The target is the fluorescence recovery protein from Pseudanabaena.

Target sequence: MQVMNAGWTQVEEEVARKAFDIAYKREINALIDSVRSKASCLNEIEDMWHLHDFLSVKRHEVDGRYDYNLPMLVFVFAGLIKDGWITVNELEGLNSDKIAKIMALSYM

Starting binder: SELDFERAIREAPRELRERAVRAVDEAKKLPKEKQREYLRKAGERIFEEVVKSLMAKVAKVKNPSPRVEKYLKAIKEKMKERLEMYLVGGLWIQ

A model of the two together, with the target as the first chain:
Amino acid sequence: MQVMNAGWTQVEEEVARKAFDIAYKREINALIDSVRSKASCLNEIEDMWHLHDFLSVKRHEVDGRYDYNLPMLVFVFAGLIKDGWITVNELEGLNSDKIAKIMALSYM
Amino acid sequence: SELDFERAIREAPRELRERAVRAVDEAKKLPKEKQREYLRKAGERIFEEVVKSLMAKVAKVKNPSPRVEKYLKAIKEKMKERLEMYLVGGLWIQ
């Protein structure tokens, strides 16, 4: 029938990997755009320190968000939907139980 | 060293997650009416312990600037939000 890895079928893992990678690309592109915008407005050394602080926080956020771990993926996707990096339609292919959990968590 | 501090910051999200998963697993062994209070207390302990470990690494950095303090405040806020999702959300969806 089907092989499950930590409660995920192979088809579900393919959907999850794709959505995870697309979200990452979108967030990184937005981060790059933010850096370009901030860099265009550098006038004083304090602006440089503010950019440094911005990047430090962003690195923590990205490193903490993007951990591909099957048992934790429902939490990852909930956060990604909440922050607008993916939509539930991009998770089409996950079973309805996972979709329901992800959507419920995204409203917390 | 500064390397120890940066490593601690990068590892904190994983440590937070792992502790939260174990706390949810333990909470589920309790009567339903006791689970939320157990997790509330566990969450406070987990947050305090992880933050304390991180702050110990900061104390080794000479003359931390106001920027370091602002950066750490932002990190702690993100860690707290993430922990709440793992604990409350984890119990709720199970």
């Amino acid at each position: 029938m089907q092989v499950m890895n930590a409660g995920w079928t192979q088809v579900e893992e393919e959907v999850a990997r794709k959505a995870f990678d697309i979200a990452y690309k979108r967030e990184i592109n937005a981060l790059i755009d933010s850096v370009r915008s901030k860099a265009s407005c550098l006038n004083e050394i304090e602006d440089m320190w503010h950019l440094h602080d911005f990047l430090s926080v962003k690195r923590h956020e990205v490193d903490g968000r993007y951990d591909y771990n099957l048992p934790m993926l429902v939490f990852v996707f909930a956060g990604l939907i909440k922050d607008g990096w993916i939509t539930v339609n991009e998770l089409e292919g996950l079973n309805s139980d996972k979709i329901a959990k992800i959507m419920a968590l995204s409203y917390m | 060293s500064e390397l120890d501090f940066e490593r601690a910051i990068r590892e904190a999200p994983r440590e937070l997650r792992e502790r939260a998963v174990r706390a949810v697993d333990e909470a589920k062994k309790l009567p339903k009416e006791k689970q939320r209070e157990y997790l509330r207390k566990a969450g406070e302990r987990i947050f305090e312990e992880v933050v304390k470990s991180l702050m110990a690494k900061v104390a080794k950095v000479k003359n931390p600037s106001p920027r370091v303090e602002k950066y750490l405040k932002a990190i702690k806020e993100k860690m707290k939000e993430r922990l709440e999702m793992y604990l409350v959300g984890g119990l709720w969806i199970q």

Nothing here was measured; all structures and outcomes are computed predictions.

Carrying I93Y, the modelled complex appeared less stable than with the starting binder. I93, on the binder's third helix, had rested against target K101 and L105, and the mutant could not be placed reliably. A larger ring may have fitted poorly in these surroundings. The starting binder remained the working design.

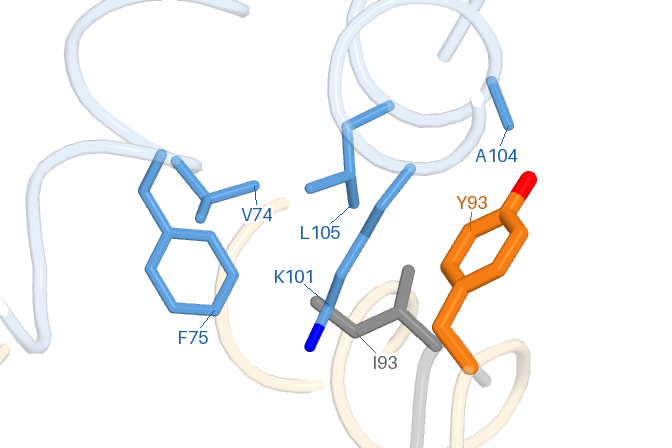
I93Y near target K101 and L105, with the old side chain gray, the new one orange and target residues blue. In every panel, a dashed line is a polar contact in that particular model; the text counts only contacts that most of the models share.

According to the structural model, A74E left binding essentially unaffected. The helix 3 alanine had only grazed target V57, whereas glutamate lay against it. Binder I75 and K78 also reached that valine, and binder R82 hydrogen-bonded to the backbone of target G64. The extra contacts brought no clear benefit, so A74 stayed.

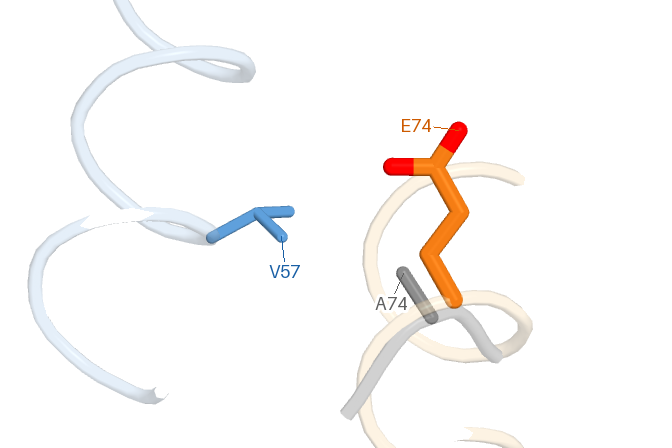
A74E beside target V57.

Against the working design, I75L likely tied on predicted binding. Leucine kept this helix 3 position's contact with target H60 and added target V57. The two similarly sized hydrophobes seemed interchangeable, and I75 was retained.

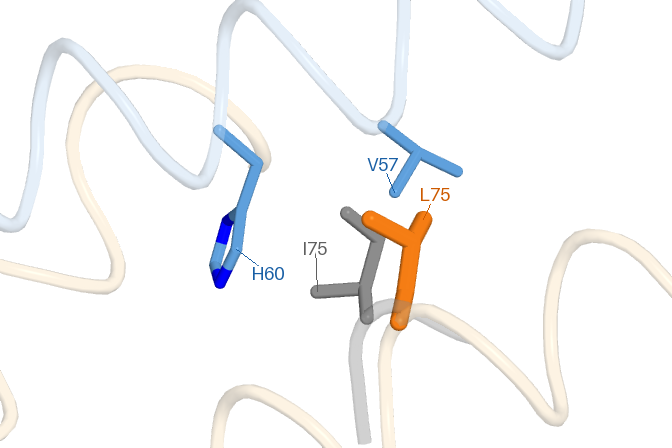
I75L with target V57 and H60.

Mutant V88P was predicted to be strongly affinity-lowering and was dropped. The valine had sat against target M108; with proline, no dependable binding arrangement emerged. Proline lacks the backbone NH needed for helical hydrogen bonding, so it probably distorted helix 3.

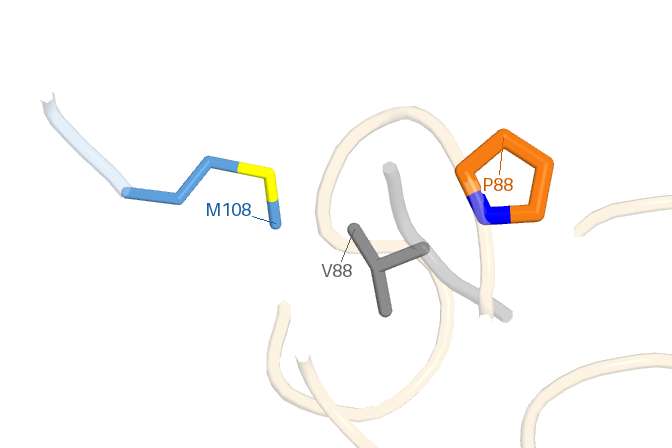
V88P near target M108, with the mutant laid onto the earlier design's pose.

Per the model, E81D with Y86F, both on helix 3, probably lowered affinity. Binder E81 had no consistent partner, while Y86 had leaned on target M72 and F75. The mutant's placement was uncertain. Either the shorter acid or the missing hydroxyl could have been responsible, and neither mutation was kept.

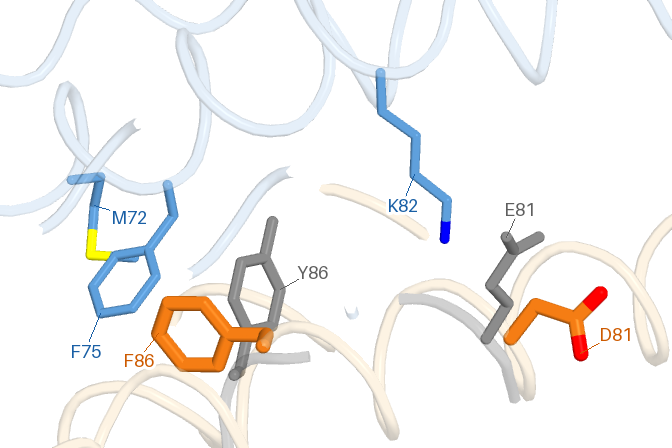
E81D and Y86F with target M72, F75 and K82.

With R17K and Y86F together, the predicted complex looked less stable than the working design's, and the pair was discarded. R17, on helix 1, had formed a salt bridge with target D67 and touched M72, a partner it shared with binder Y86. No trustworthy new contacts were available. Y86F's presence in both this mutant and the previous one made it a suspect, but neither isolated it.

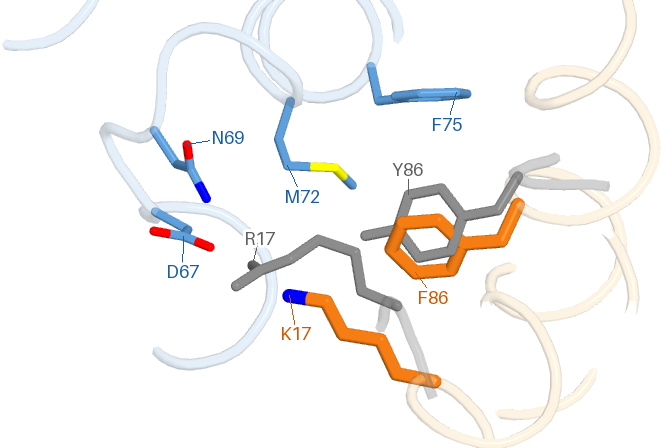
R17K and Y86F with target D67, N69, M72 and F75.

In the structural model, I9F decreased binding, so I9 stayed. This helix 1 residue had just brushed target H60, and the mutant found no convincing position. The ring may have crowded its neighbours, though the contacts did not explain the loss.

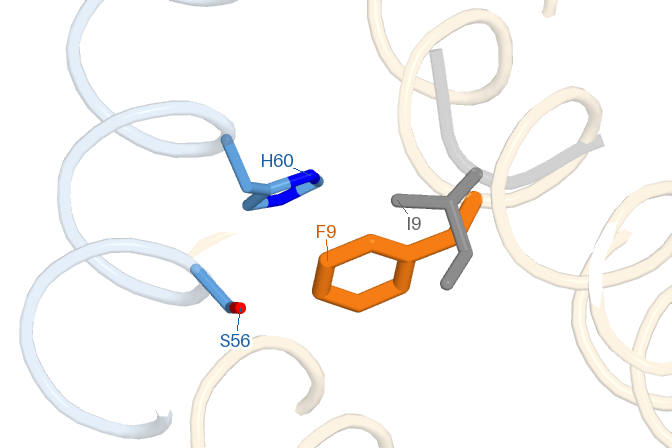
I9F near target S56 and H60.

R82E likely lost to the working design on computed binding and was set aside. The helix 3 arginine had lain over target G64, where the absence of a side chain leaves backbone accessible. The mutant's geometry was unresolved, but glutamate plausibly gave up arginine's reach while bringing negative charge near target E61.

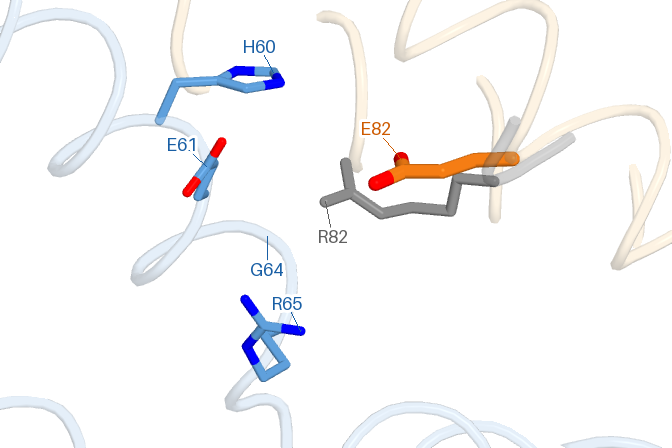
R82E among target H60, E61, G64 and R65.

The double mutant R17Q, M85Y came out as affinity-enhancing in the prediction. Binder Q17 lost the salt bridge to target D67 but stayed against M72. On helix 3, Y85 kept methionine's contact with target F75, added M108 and hydrogen-bonded to the L105 backbone. An aromatic ring with a polar tip seemed well suited to that hydrophobic patch, although the credit could not be divided between the mutations. Both entered the working design.

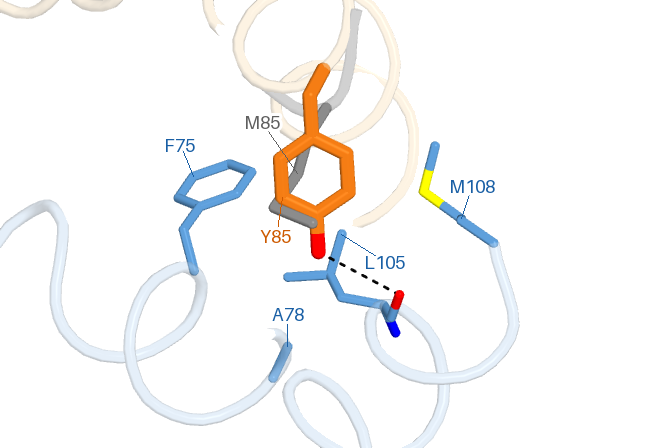
M85Y with target F75, A78, L105 and M108.

Per the model, I93D probably lowered affinity sharply, and it was not kept. Isoleucine's contacts with target K101 and L105 gave way to an ill-defined complex. The nearby lysine might seem to invite an acid, but its long hydrocarbon stem and the adjacent leucine apparently preferred a nonpolar partner.

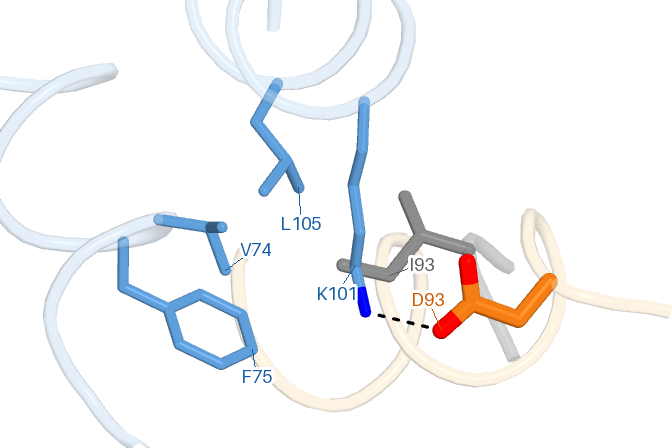
I93D near target V74, F75, K101 and L105.

Carrying Q17D and K78H, the modelled complex appeared far less stable than the working design's. Binder Q17 had touched target M72, while K78 on helix 3 had lain along target V57 and E61, forming a salt bridge with the latter. The mutant could not be positioned with confidence. A shorter, mostly neutral histidine would weaken that bridge, and aspartate might repel target D67. Either could have mattered, and both were dropped.

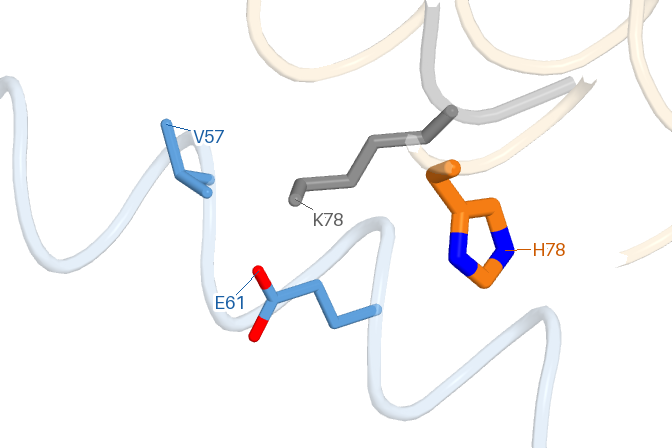
K78H beside target V57 and E61.

According to the structural model, W92F increased binding, and it joined the working design. Near the end of helix 3, phenylalanine covered target A104 and M108 just as tryptophan had. Elsewhere, binder R67 gained packing against target D53, and binder Y85 lost touch with target M108. The smaller ring may simply have fitted more comfortably.

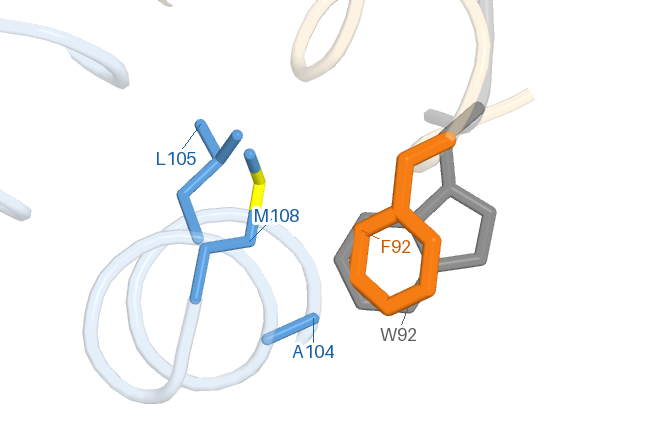
W92F with target A104, L105 and M108.

Against the working design, A74T likely tied on predicted binding. Threonine turned alanine's glancing contact with target V57 into a fuller one, as glutamate had. Again that seemed to be worth little, and alanine stayed.

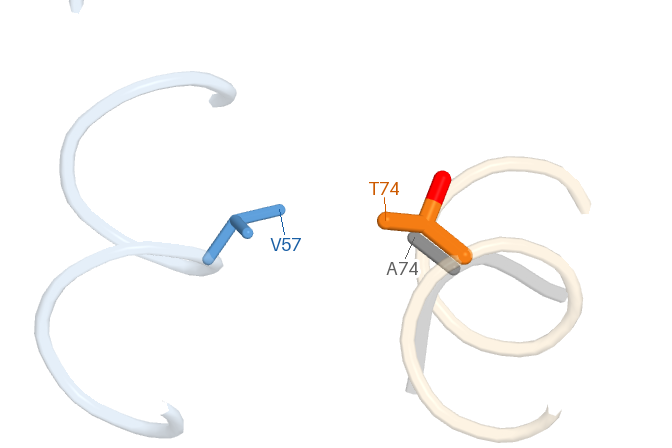
A74T beside target V57.

The combination of Q17W and I93Y was predicted to be affinity-preserving. Binder W17 spread from target M72 onto P71 and F75, while binder Y93 left target K101, kept L105 and reached A104 and M108. Binder V21 and Y86 both lost target M72, binder P13 shifted from target H60 to G64, and binder R14 met target N69. Gains and losses may have cancelled. I93Y alone had been unfavourable, so W17 or the mutations adopted since might have compensated. The pair was not carried forward.

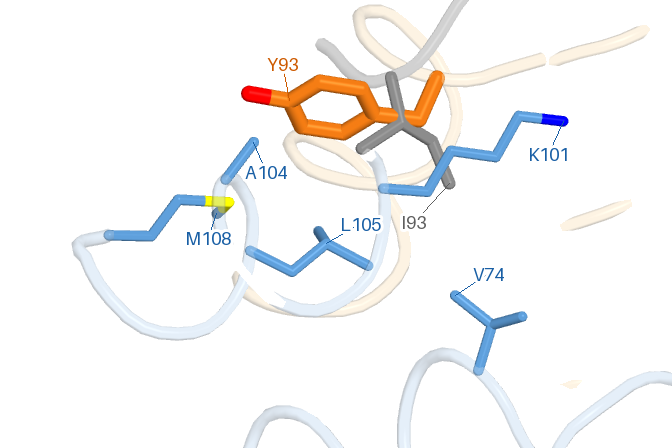
I93Y with target K101, A104, L105 and M108.

Per the model, R67N probably lowered affinity. The helix 3 arginine had rested on target W49 and D53 and formed a salt bridge with the aspartate, which asparagine hardly reached. Binder Y71 also lost target V57, and binder Y85 lost a hydrogen bond to the target F75 backbone, though binder Q17 gained one to target N69. Length and positive charge seemed useful here, so R67 stayed.

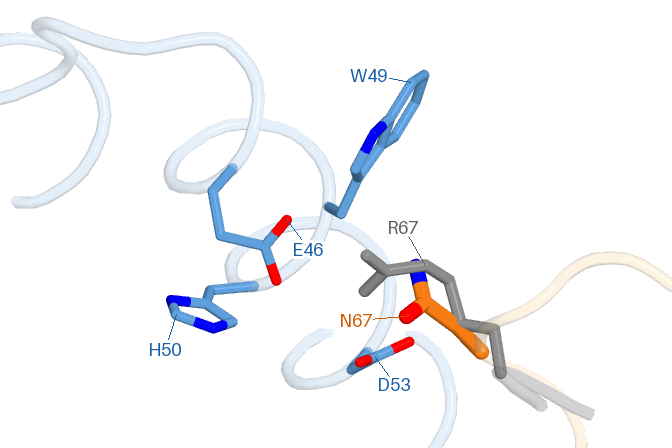
R67N near target E46, W49, H50 and D53.

With F92L, the computed complex appeared more stable, and the mutation was adopted. Leucine retained target A104 and M108. Farther away, binder P13 settled against target G64, binder Q17 hydrogen-bonded to target N69, and binder R82 did so to the target G64 backbone. Trimming this side chain again may have let both helices seat better.

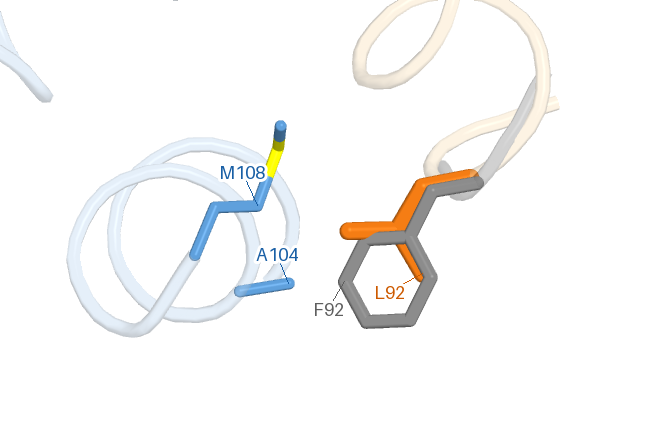
F92L against target A104 and M108.

According to the structural model, R82Y decreased binding, and it was rejected. Tyrosine lay against target H60, giving up arginine's packing and backbone hydrogen bond at G64, while binder K78 moved from target V57 to H60. Together with R82E, this suggested that the site favoured a long, flexible, positively charged hydrogen-bond donor.

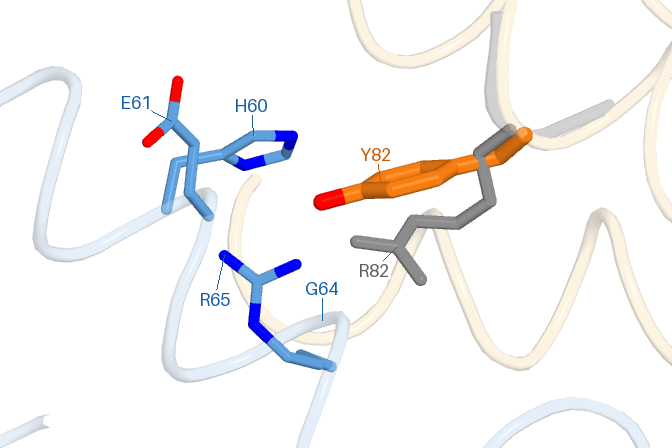
R82Y among target H60, E61, G64 and R65.

The best design overall carried R17Q, M85Y and W92L, the last by way of phenylalanine. It was predicted to bind far better than the starting binder, with a confidently modelled interface.

Final binder: SELDFERAIREAPRELQERAVRAVDEAKKLPKEKQREYLRKAGERIFEEVVKSLMAKVAKVKNPSPRVEKYLKAIKEKMKERLEYYLVGGLLIQ

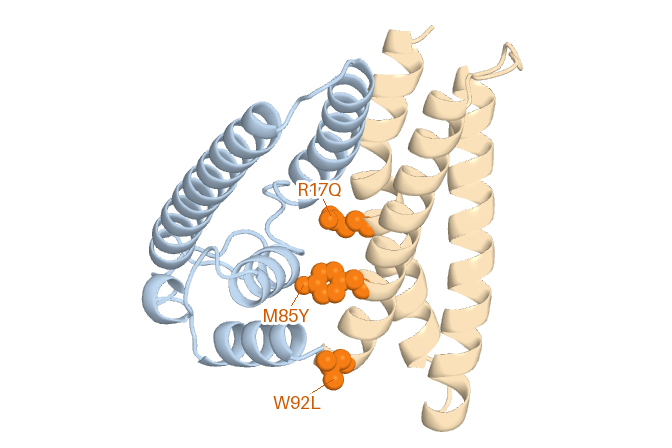
The whole final complex, with the target pale blue, the binder pale orange and the side chains of R17Q, M85Y and W92L as orange spheres.

The predictions favoured a binder that covered the target's M72, F75, A104, L105 and M108 with suitably sized hydrophobic groups. On the binder, that meant tyrosines at 85 and 86, valine at 88, isoleucine at 93 and, at 92, leucine over phenylalanine over tryptophan. Y85 was favoured in combination with Q17, and in the final model they hydrogen-bonded to the target's F75 backbone and N69, respectively.

Along the target's more polar stretch, the models favoured long basic side chains: binder R67 at target E46, W49 and D53, binder R82 at target G64 and, less certainly, binder K78 at target E61. Extra contact with target V57 from binder positions 74 or 75 made little difference. The predictions argued against proline at binder position 88, acids at 82 or 93, aromatic rings at 9 or 82, and a short neutral residue at 67.